# Fitting a nanobody to a PIN domain protein

The target is a PIN domain-containing protein from Algoriphagus: MVKIFLDTNVVIDLLGKRQPFFEDAKKFLILAQNGLARLFIAECSLGNLFYLAFEVYKIPQLEFSMHEFISICEIASSGKKVISQSLNSEFKDKEDGLQYYTALDNKMDFLITRDKKDFKYGYGKMPVLSPVEFFA

The starting binder is a 114-residue nanobody (VHH): QVQLQESGGGLVQAGGSLRLSCAASGSTSSISVGGWYRQAPGKQREFVAISASLATKYAGSVKGRFTISRDNAKNTVYLQMNSLEPEDTAVYYCNVFMEDRIYWGQGTQVTVSA

Backbone model:
Amino acid sequence: MVKIFLDTNVVIDLLGKRQPFFEDAKKFLILAQNGLARLFIAECSLGNLFYLAFEVYKIPQLEFSMHEFISICEIASSGKKVISQSLNSEFKDKEDGLQYYTALDNKMDFLITRDKKDFKYGYGKMPVLSPVEFFA
Amino acid sequence: QVQLQESGGGLVQAGGSLRLSCAASGSTSSISVGGWYRQAPGKQREFVAISASLATKYAGSVKGRFTISRDNAKNTVYLQMNSLEPEDTAVYYCNVFMEDRIYWGQGTQVTVSA
């Protein structure tokens, strides 16, 4: 089954139903609910996800939305290898590097982000697409 | 209501080729994602190929031999199957993402004889 990795900002779009980005992001949920894809987020991103969702964006009824999300989405784990790969990489944002190498180490078929340029150093190893591009 | 018509299956000798087609009707929307799955007798349905707008992915067992493509003017997804092997014998199912929904074909039989 196709394995699709969602970066943190795409997950925030889903949890907060942030327009216009939500319209294409929600289609990943449709794919997963119909058994056509498995959705993933990095375990190492969960702290940042919780901080952004609860404290920065203060998403209404987030506990409910988060429970719904994790019932559909899986967590991709990483270890010391991914930390070293990110630190030794050309990624300017090493947290983006952590996400990228987590996705790569877990053999994701696609990485989904609205900010493709942030992942340009990984191009060629794994397709990096925006939600709009994936569904175009 | 969207309907899928699959065609292009049949009997072929090992080493031969077939092209499967999956045409969507009943909508003015374009196919966003097209895919092919297959199910051999006594086995679970397995992934074959997926076509998103900018990228494709193939199952390892078919990579280099099969090619998925789309013709949006005809709302049709294709699977070109080359260098066919007896192990490729299965019912092939297309699926498409259109109108924020998933639609499945009824399946087309592909039989590869030694």

The site includes a helical face bearing target K26, K27, I30, L31 and N34, followed by L36 in a loop. Target V2, D109, F110, P127, L129 and the C-terminal stretch from E133 to A136 supply most of the rest. The nanobody's CDR3 loop covers the helical face, CDR1 and CDR2 meet the C-terminal stretch, and framework residues lean on target V2 and L36.

All structures and binding effects here are computed, not measured. Residues are numbered sequentially along each chain, with no antibody numbering scheme. Every substitution is in the binder, and each variant is built on, and compared with, the best design so far.

## CDR2 and CDR3 across the site

Problem: Binder S53 rests against target A136 and makes a backbone-to-backbone hydrogen bond with F134, while binder D100 forms salt bridges with target K26 and K27. Which way does predicted affinity move with S53V and D100E?

Solution: Downward. The model cannot place this variant reliably, so there are no contacts to explain the loss or to single out either substitution.

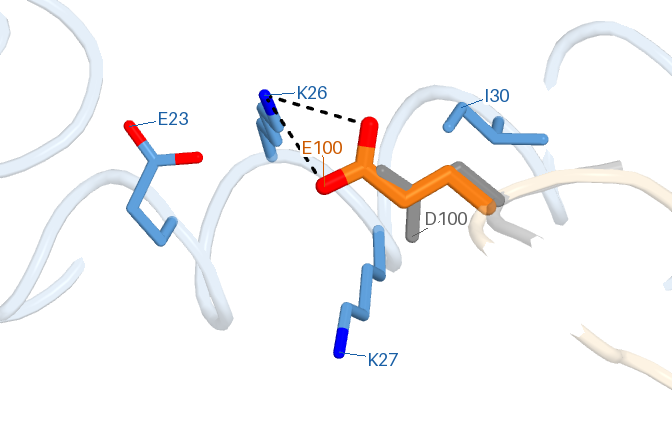
D100E near target E23, K26, K27 and I30, with the old side chain in gray, the new one in orange and target residues in blue. Throughout, dashed lines are the polar contacts of just the one model drawn; a bond that most other predictions lack is treated as absent in the text.

Problem: Binder F97, in CDR3, lies against target K27, I30, L31 and F135, and binder S53 bonds to target F134. Which label fits the prediction for S53R with F97P: beneficial, detrimental or neutral?

Solution: Detrimental, by a wide margin, and no dependable bound structure emerges. Proline removes an aromatic ring and constrains the backbone, but the arginine may be costly too.

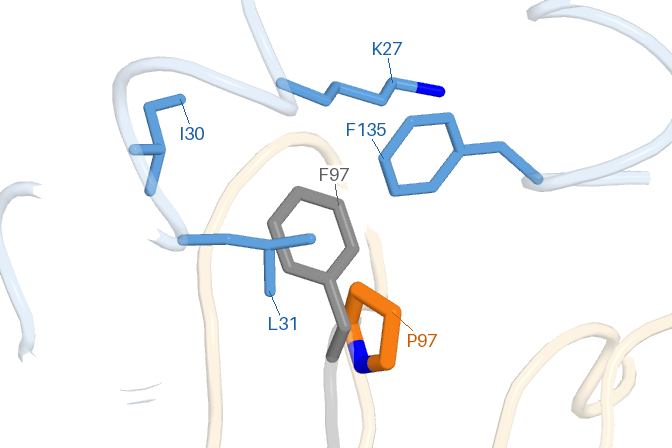
F97P among target K27, I30, L31 and F135.

Problem: S53H alone puts a ring in place of the serine beside target F134 and A136. What would you expect it to do to binding strength, if anything?

Solution: Probably nothing, as the prediction is about the same. H53 touches target E133 in place of the serine's partners, perhaps an even trade. The starting design stays.

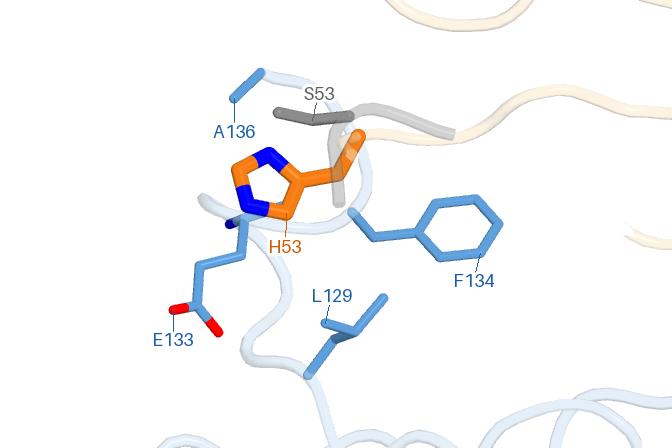
S53H beside target L129, E133, F134 and A136.

## CDR3 beside target N34 and L36

Problem: Binder I102 sits against target L31, N34 and L36. Is the I102V variant predicted to be the better binder?

Solution: Yes, predicted better, and V102 is carried forward. It keeps target N34 and L36 but no longer reaches L31. The shorter hydrophobic side chain may settle more easily, though the contacts alone do not explain the gain.

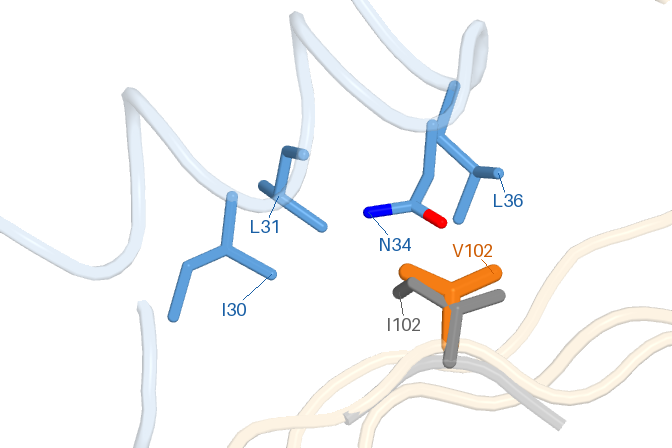
I102V with target I30, L31, N34 and L36.

Problem: V102N puts a polar amide where valine touches target N34 and L36. In which direction does modelled affinity go?

Solution: Downward, so valine stays. N102 hydrogen-bonds to target N34 and still touches L36, but the new bond may not repay the cost of pulling an amide out of water beside a leucine.

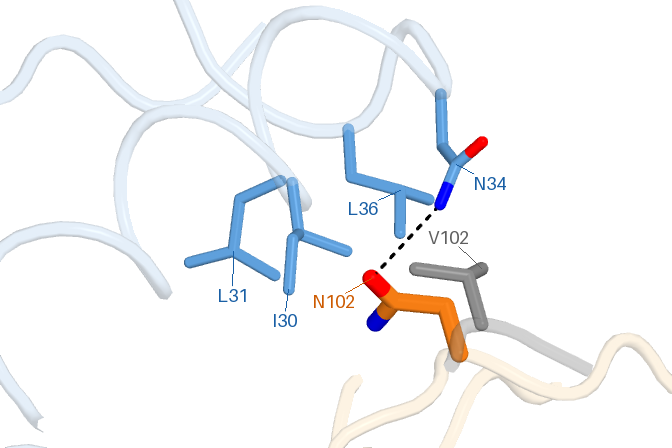
V102N with target I30, L31, N34 and L36.

## The interface around target F134

Problem: In the best design so far, binder S53 only grazes target E133, F134 and A136, while binder F97 contacts target K27, I30, L31 and F135. Is S53K with F97W computed to be beneficial, detrimental or neutral?

Solution: Detrimental. K53 leans on target A136, and W97 keeps the same partners as the phenylalanine. Added bulk at either position could be responsible, but the contacts do not say.

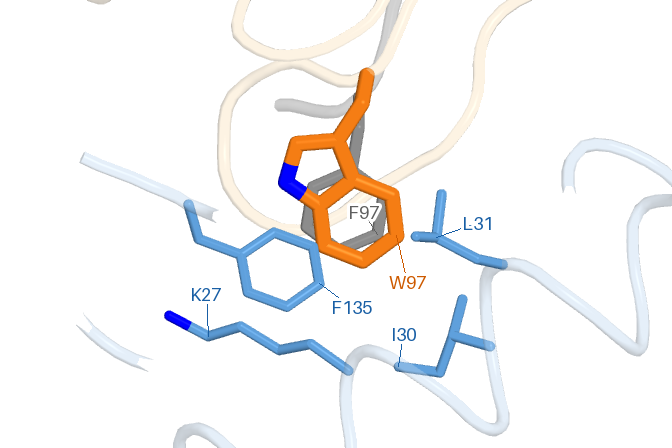
F97W among target K27, I30, L31 and F135.

Problem: S53G removes the side chain from that same lightly engaged serine. What do you expect this to do to the strength of binding?

Solution: Probably strengthen it, according to the model, and G53 joins the design. The backbone hydrogen bond to target F134 returns. Binder R70 also gains a hydrogen bond to the backbone of target A136, while binder A55 loses its packing against target F110. Glycine's conformational freedom plausibly helps the two backbones line up.

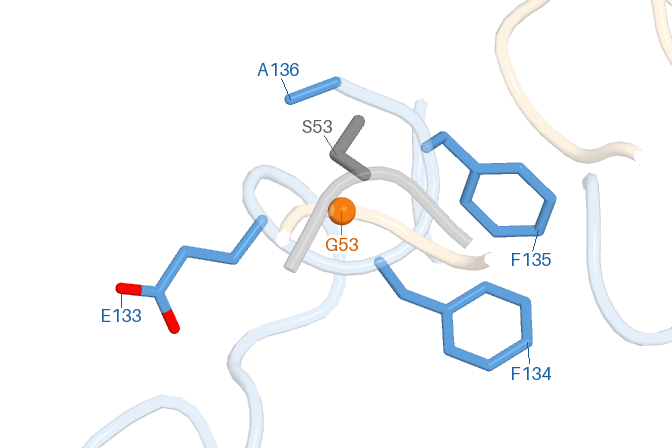
S53G beside target E133, F134, F135 and A136.

Problem: Binder G53 now holds target F134 through its backbone. Is the G53R variant predicted to bind better?

Solution: No, predicted far worse. R53 touches target A136, but the backbone bond is gone. Elsewhere, binder L54 meets target E133, and binder K57 leaves target P127 and forms a salt bridge with D109. These shifts suggest that the loop settles differently without glycine, and that the new contacts are poor compensation.

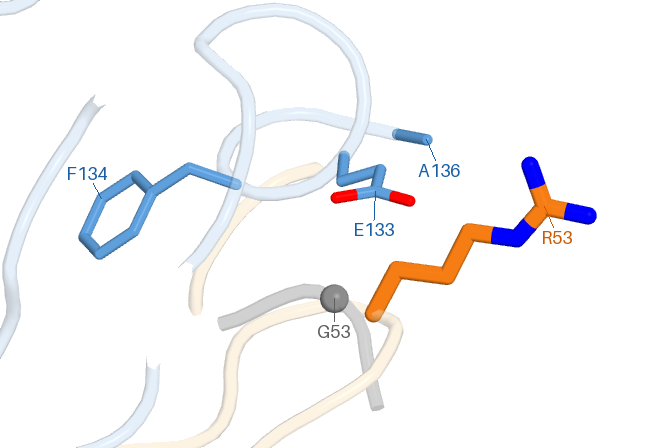
G53R beside target E133, F134 and A136.

Problem: Binder V33, in CDR1, nestles against target F134 and F135, and binder G53 bonds to target F134. Where does predicted affinity head with V33S and G53D?

Solution: Sharply downward, with no trustworthy model of the complex. Polar groups beside the aromatic rings and the loss of glycine are both plausible causes, and this pair cannot separate them.

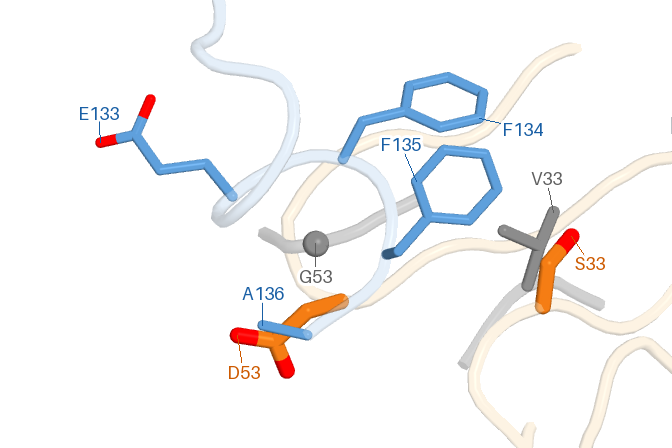
G53D and V33S with target E133, F134, F135 and A136.

## CDR1 and CDR2, from target K27 to F110

Problem: Binder S32 touches target F135, and binder A52 touches target F110 and F134. Choose a label for the predicted effect of S32E with A52V: beneficial, detrimental or neutral?

Solution: Beneficial, and both are kept. E32 retains target F135 and forms a salt bridge with K27, despite lying near the like-charged D24. V52 offers more hydrophobic surface to the same rings that alanine touched.

Elsewhere, binder Y37 gains contact with target L36, binder K57 and D100 gain salt bridges with target D109 and K26 respectively, and binder A55 leaves target P127. Charge pairing and fuller packing may both help, but neither substitution can claim the gain alone.

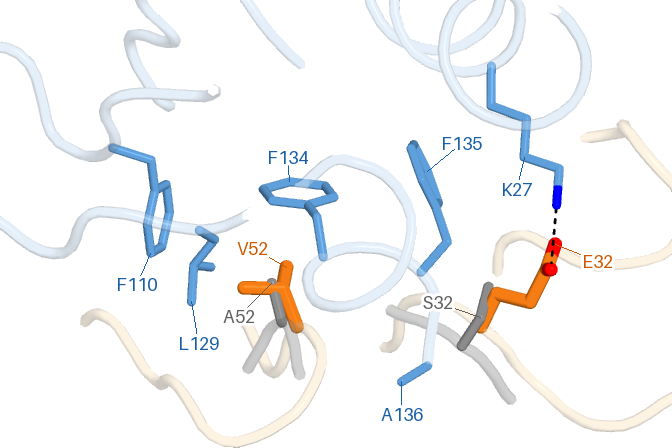
S32E and A52V with target K27, F110, F134 and F135.

Problem: Binder E32 pairs with target K27, and binder V52 sits on target F110 and F134. What would you expect E32H with V52I to do to binding?

Solution: Probably weaken it, and the predicted loss is large. H32 touches target F135 and hydrogen-bonds to its backbone but lacks the salt bridge, while I52 keeps valine's partners. Binder V33 and G53 lose their hold on target F134, as does binder Y37 on target L36. The missing charge, the extra bulk or both may shift the binder.

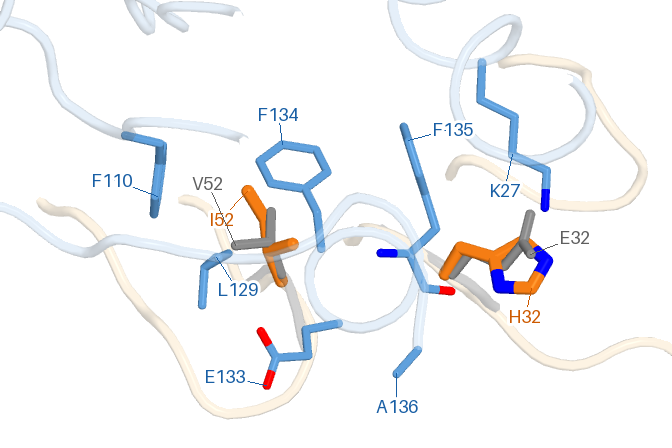
V52I and E32H with target K27, F110, F134 and F135.

Problem: Binder G53 bonds to target F134, while binder A55 only brushes target F110 and L129. Is the variant with G53P and A55P predicted to be the better binder?

Solution: No, predicted much worse. P53 contacts target E133, F134 and A136, and P55 reaches target P127, yet the backbone bond disappears. Proline is rigid and has no backbone NH, which may suit position 53 badly, although P55 could contribute.

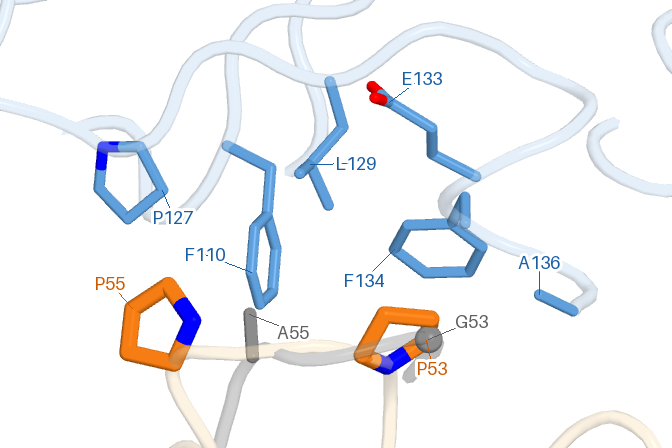
G53P and A55P with target F110, P127, E133, F134 and A136.

Problem: Binder E32 touches target F135 and lies near both an opposite charge, K27, and a like one, D24. Which way does computed affinity move with E32L alone?

Solution: Far downward. L32 rests against target K27 and F135, and binder V33 loses target F134. The salt bridge seems to be worth more than any relief from repulsion by D24.

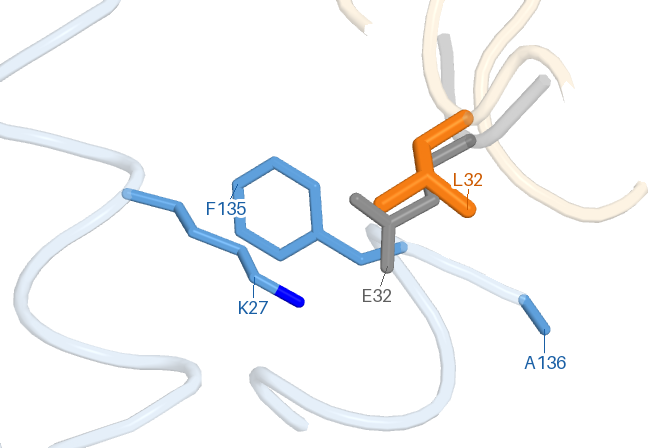
E32L beside target K27, F135 and A136.

Problem: E32V replaces that same salt-bridging glutamate with a short, branched side chain. Is the prediction beneficial, detrimental or neutral?

Solution: Strongly detrimental. V32 touches only target F135. Binder D100 picks up a salt bridge with target K27, but binder V33 loses target F135, and the hydrogen bonds from binder G53 and R70 vanish. With the histidine and leucine results, this suggests that glutamate helps hold neighbouring contacts in register.

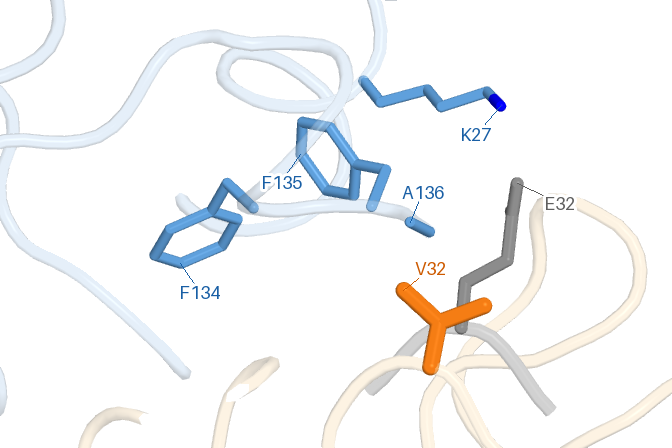
E32V beside target K27, F134, F135 and A136.

## CDR3 on the helical face

Problem: The ring of binder F97 meets target K27, I30, L31 and F135. What, if anything, should F97L do to predicted binding strength?

Solution: Probably nothing, so F97 stays. L97 loses target I30 but keeps the other partners, suggesting that a sizeable hydrophobic group serves here without being aromatic. Binder D100 also comes near the like-charged target E23.

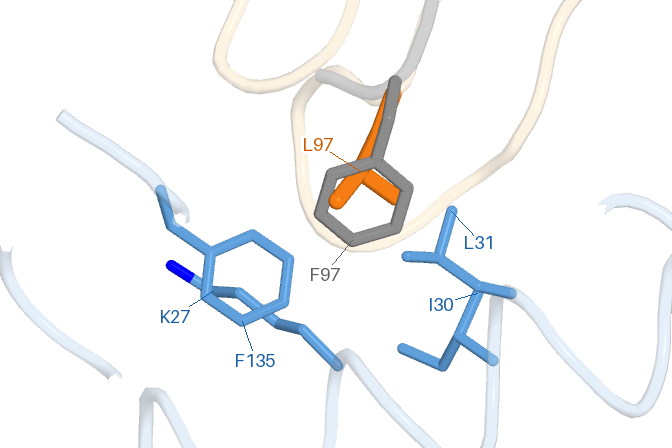
F97L among target K27, I30, L31 and F135.

Problem: Binder D100 forms a salt bridge with target K26 and touches I30. Is a variant with only D100E predicted to bind better?

Solution: No, predicted comparable, and D100 remains. E100 keeps the K26 bridge, loses I30 and lies near target E23. Either acid appears able to do the job.

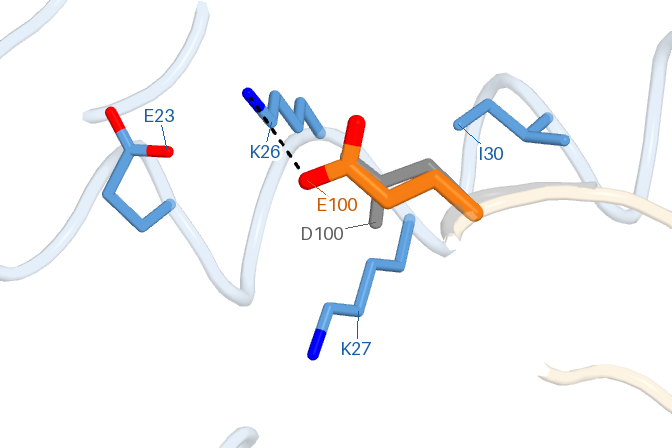
D100E near target E23, K26, K27 and I30.

Problem: Binder L54, in CDR2, now has no consistent contact with the target, while binder N95, in CDR3, touches target L36. In which direction do L54G and N95W move predicted affinity?

Solution: Upward, and both are carried forward. W95 spans target L31 and L36, while G54 also lacks a steady partner. A broad ring over two leucines is an appealing explanation, but glycine could help by relaxing CDR2, and neither change is tested alone.

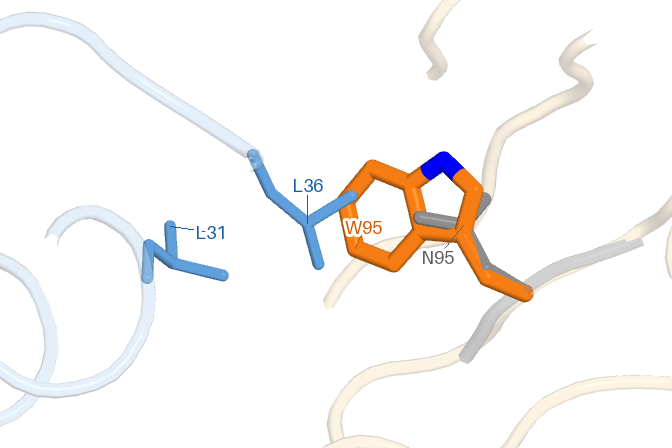
N95W with target L31 and L36.

Problem: Binder F97 covers target K27, I30, L31 and F135, and binder D100 pairs with target K26. Which label suits the modelled effect of F97D with D100L: beneficial, detrimental or neutral?

Solution: Detrimental, so neither is kept. D97 touches only target L31, and L100 lies against target K26, K27 and I30 without a salt bridge. Binder E32 comes to rest on target K27 and leaves D24. Placing charge on the hydrophobic patch, removing it from beside the lysine, or both, likely explains the loss.

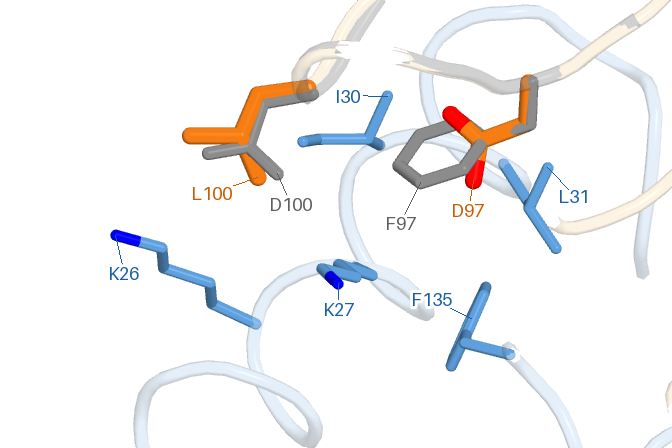
F97D and D100L with target K26, K27, I30, L31 and F135.

## The whole interface

The best design overall carries S32E, A52V, S53G, L54G, N95W and I102V: QVQLQESGGGLVQAGGSLRLSCAASGSTSSIEVGGWYRQAPGKQREFVAISVGGATKYAGSVKGRFTISRDNAKNTVYLQMNSLEPEDTAVYYCWVFMEDRVYWGQGTQVTVSA

It is predicted to bind far better than the starting nanobody, and its interface is modelled with confidence.

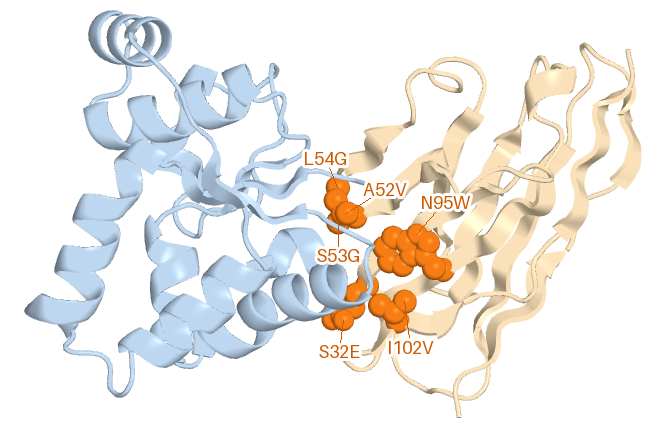
The final complex, with the target in pale blue, the binder in pale orange and side chains that differ from the start as orange spheres.

On the helical face and the adjoining loop, the predictions favor hydrophobic cover. Binder position 97 takes phenylalanine or leucine, and position 102 prefers valine to isoleucine or asparagine. W95, which arrives together with G54, covers target L31 and joins framework residues Y37 and W104 on target L36. Binder F47 and I50 rest on target V2, though these supporting contacts are untested.

At the target's C-terminal end, the favored design sets binder V33 and V52 against the phenylalanines and uses glycine at 53 to bond to the backbone of target F134. It answers the target's lysines with acids: glutamate at binder position 32 for K27, and aspartate or glutamate at 100 for K26.

The predictions argue against replacing binder G53, trading E32 for a hydrophobic residue or putting asparagine at 102. Proline or aspartate at 97 and serine at 33 also look risky, though each appears only alongside another substitution. Above all, they favor preserving the backbone bond to target F134 and the charge pair with target K27 over collecting extra contacts at their expense.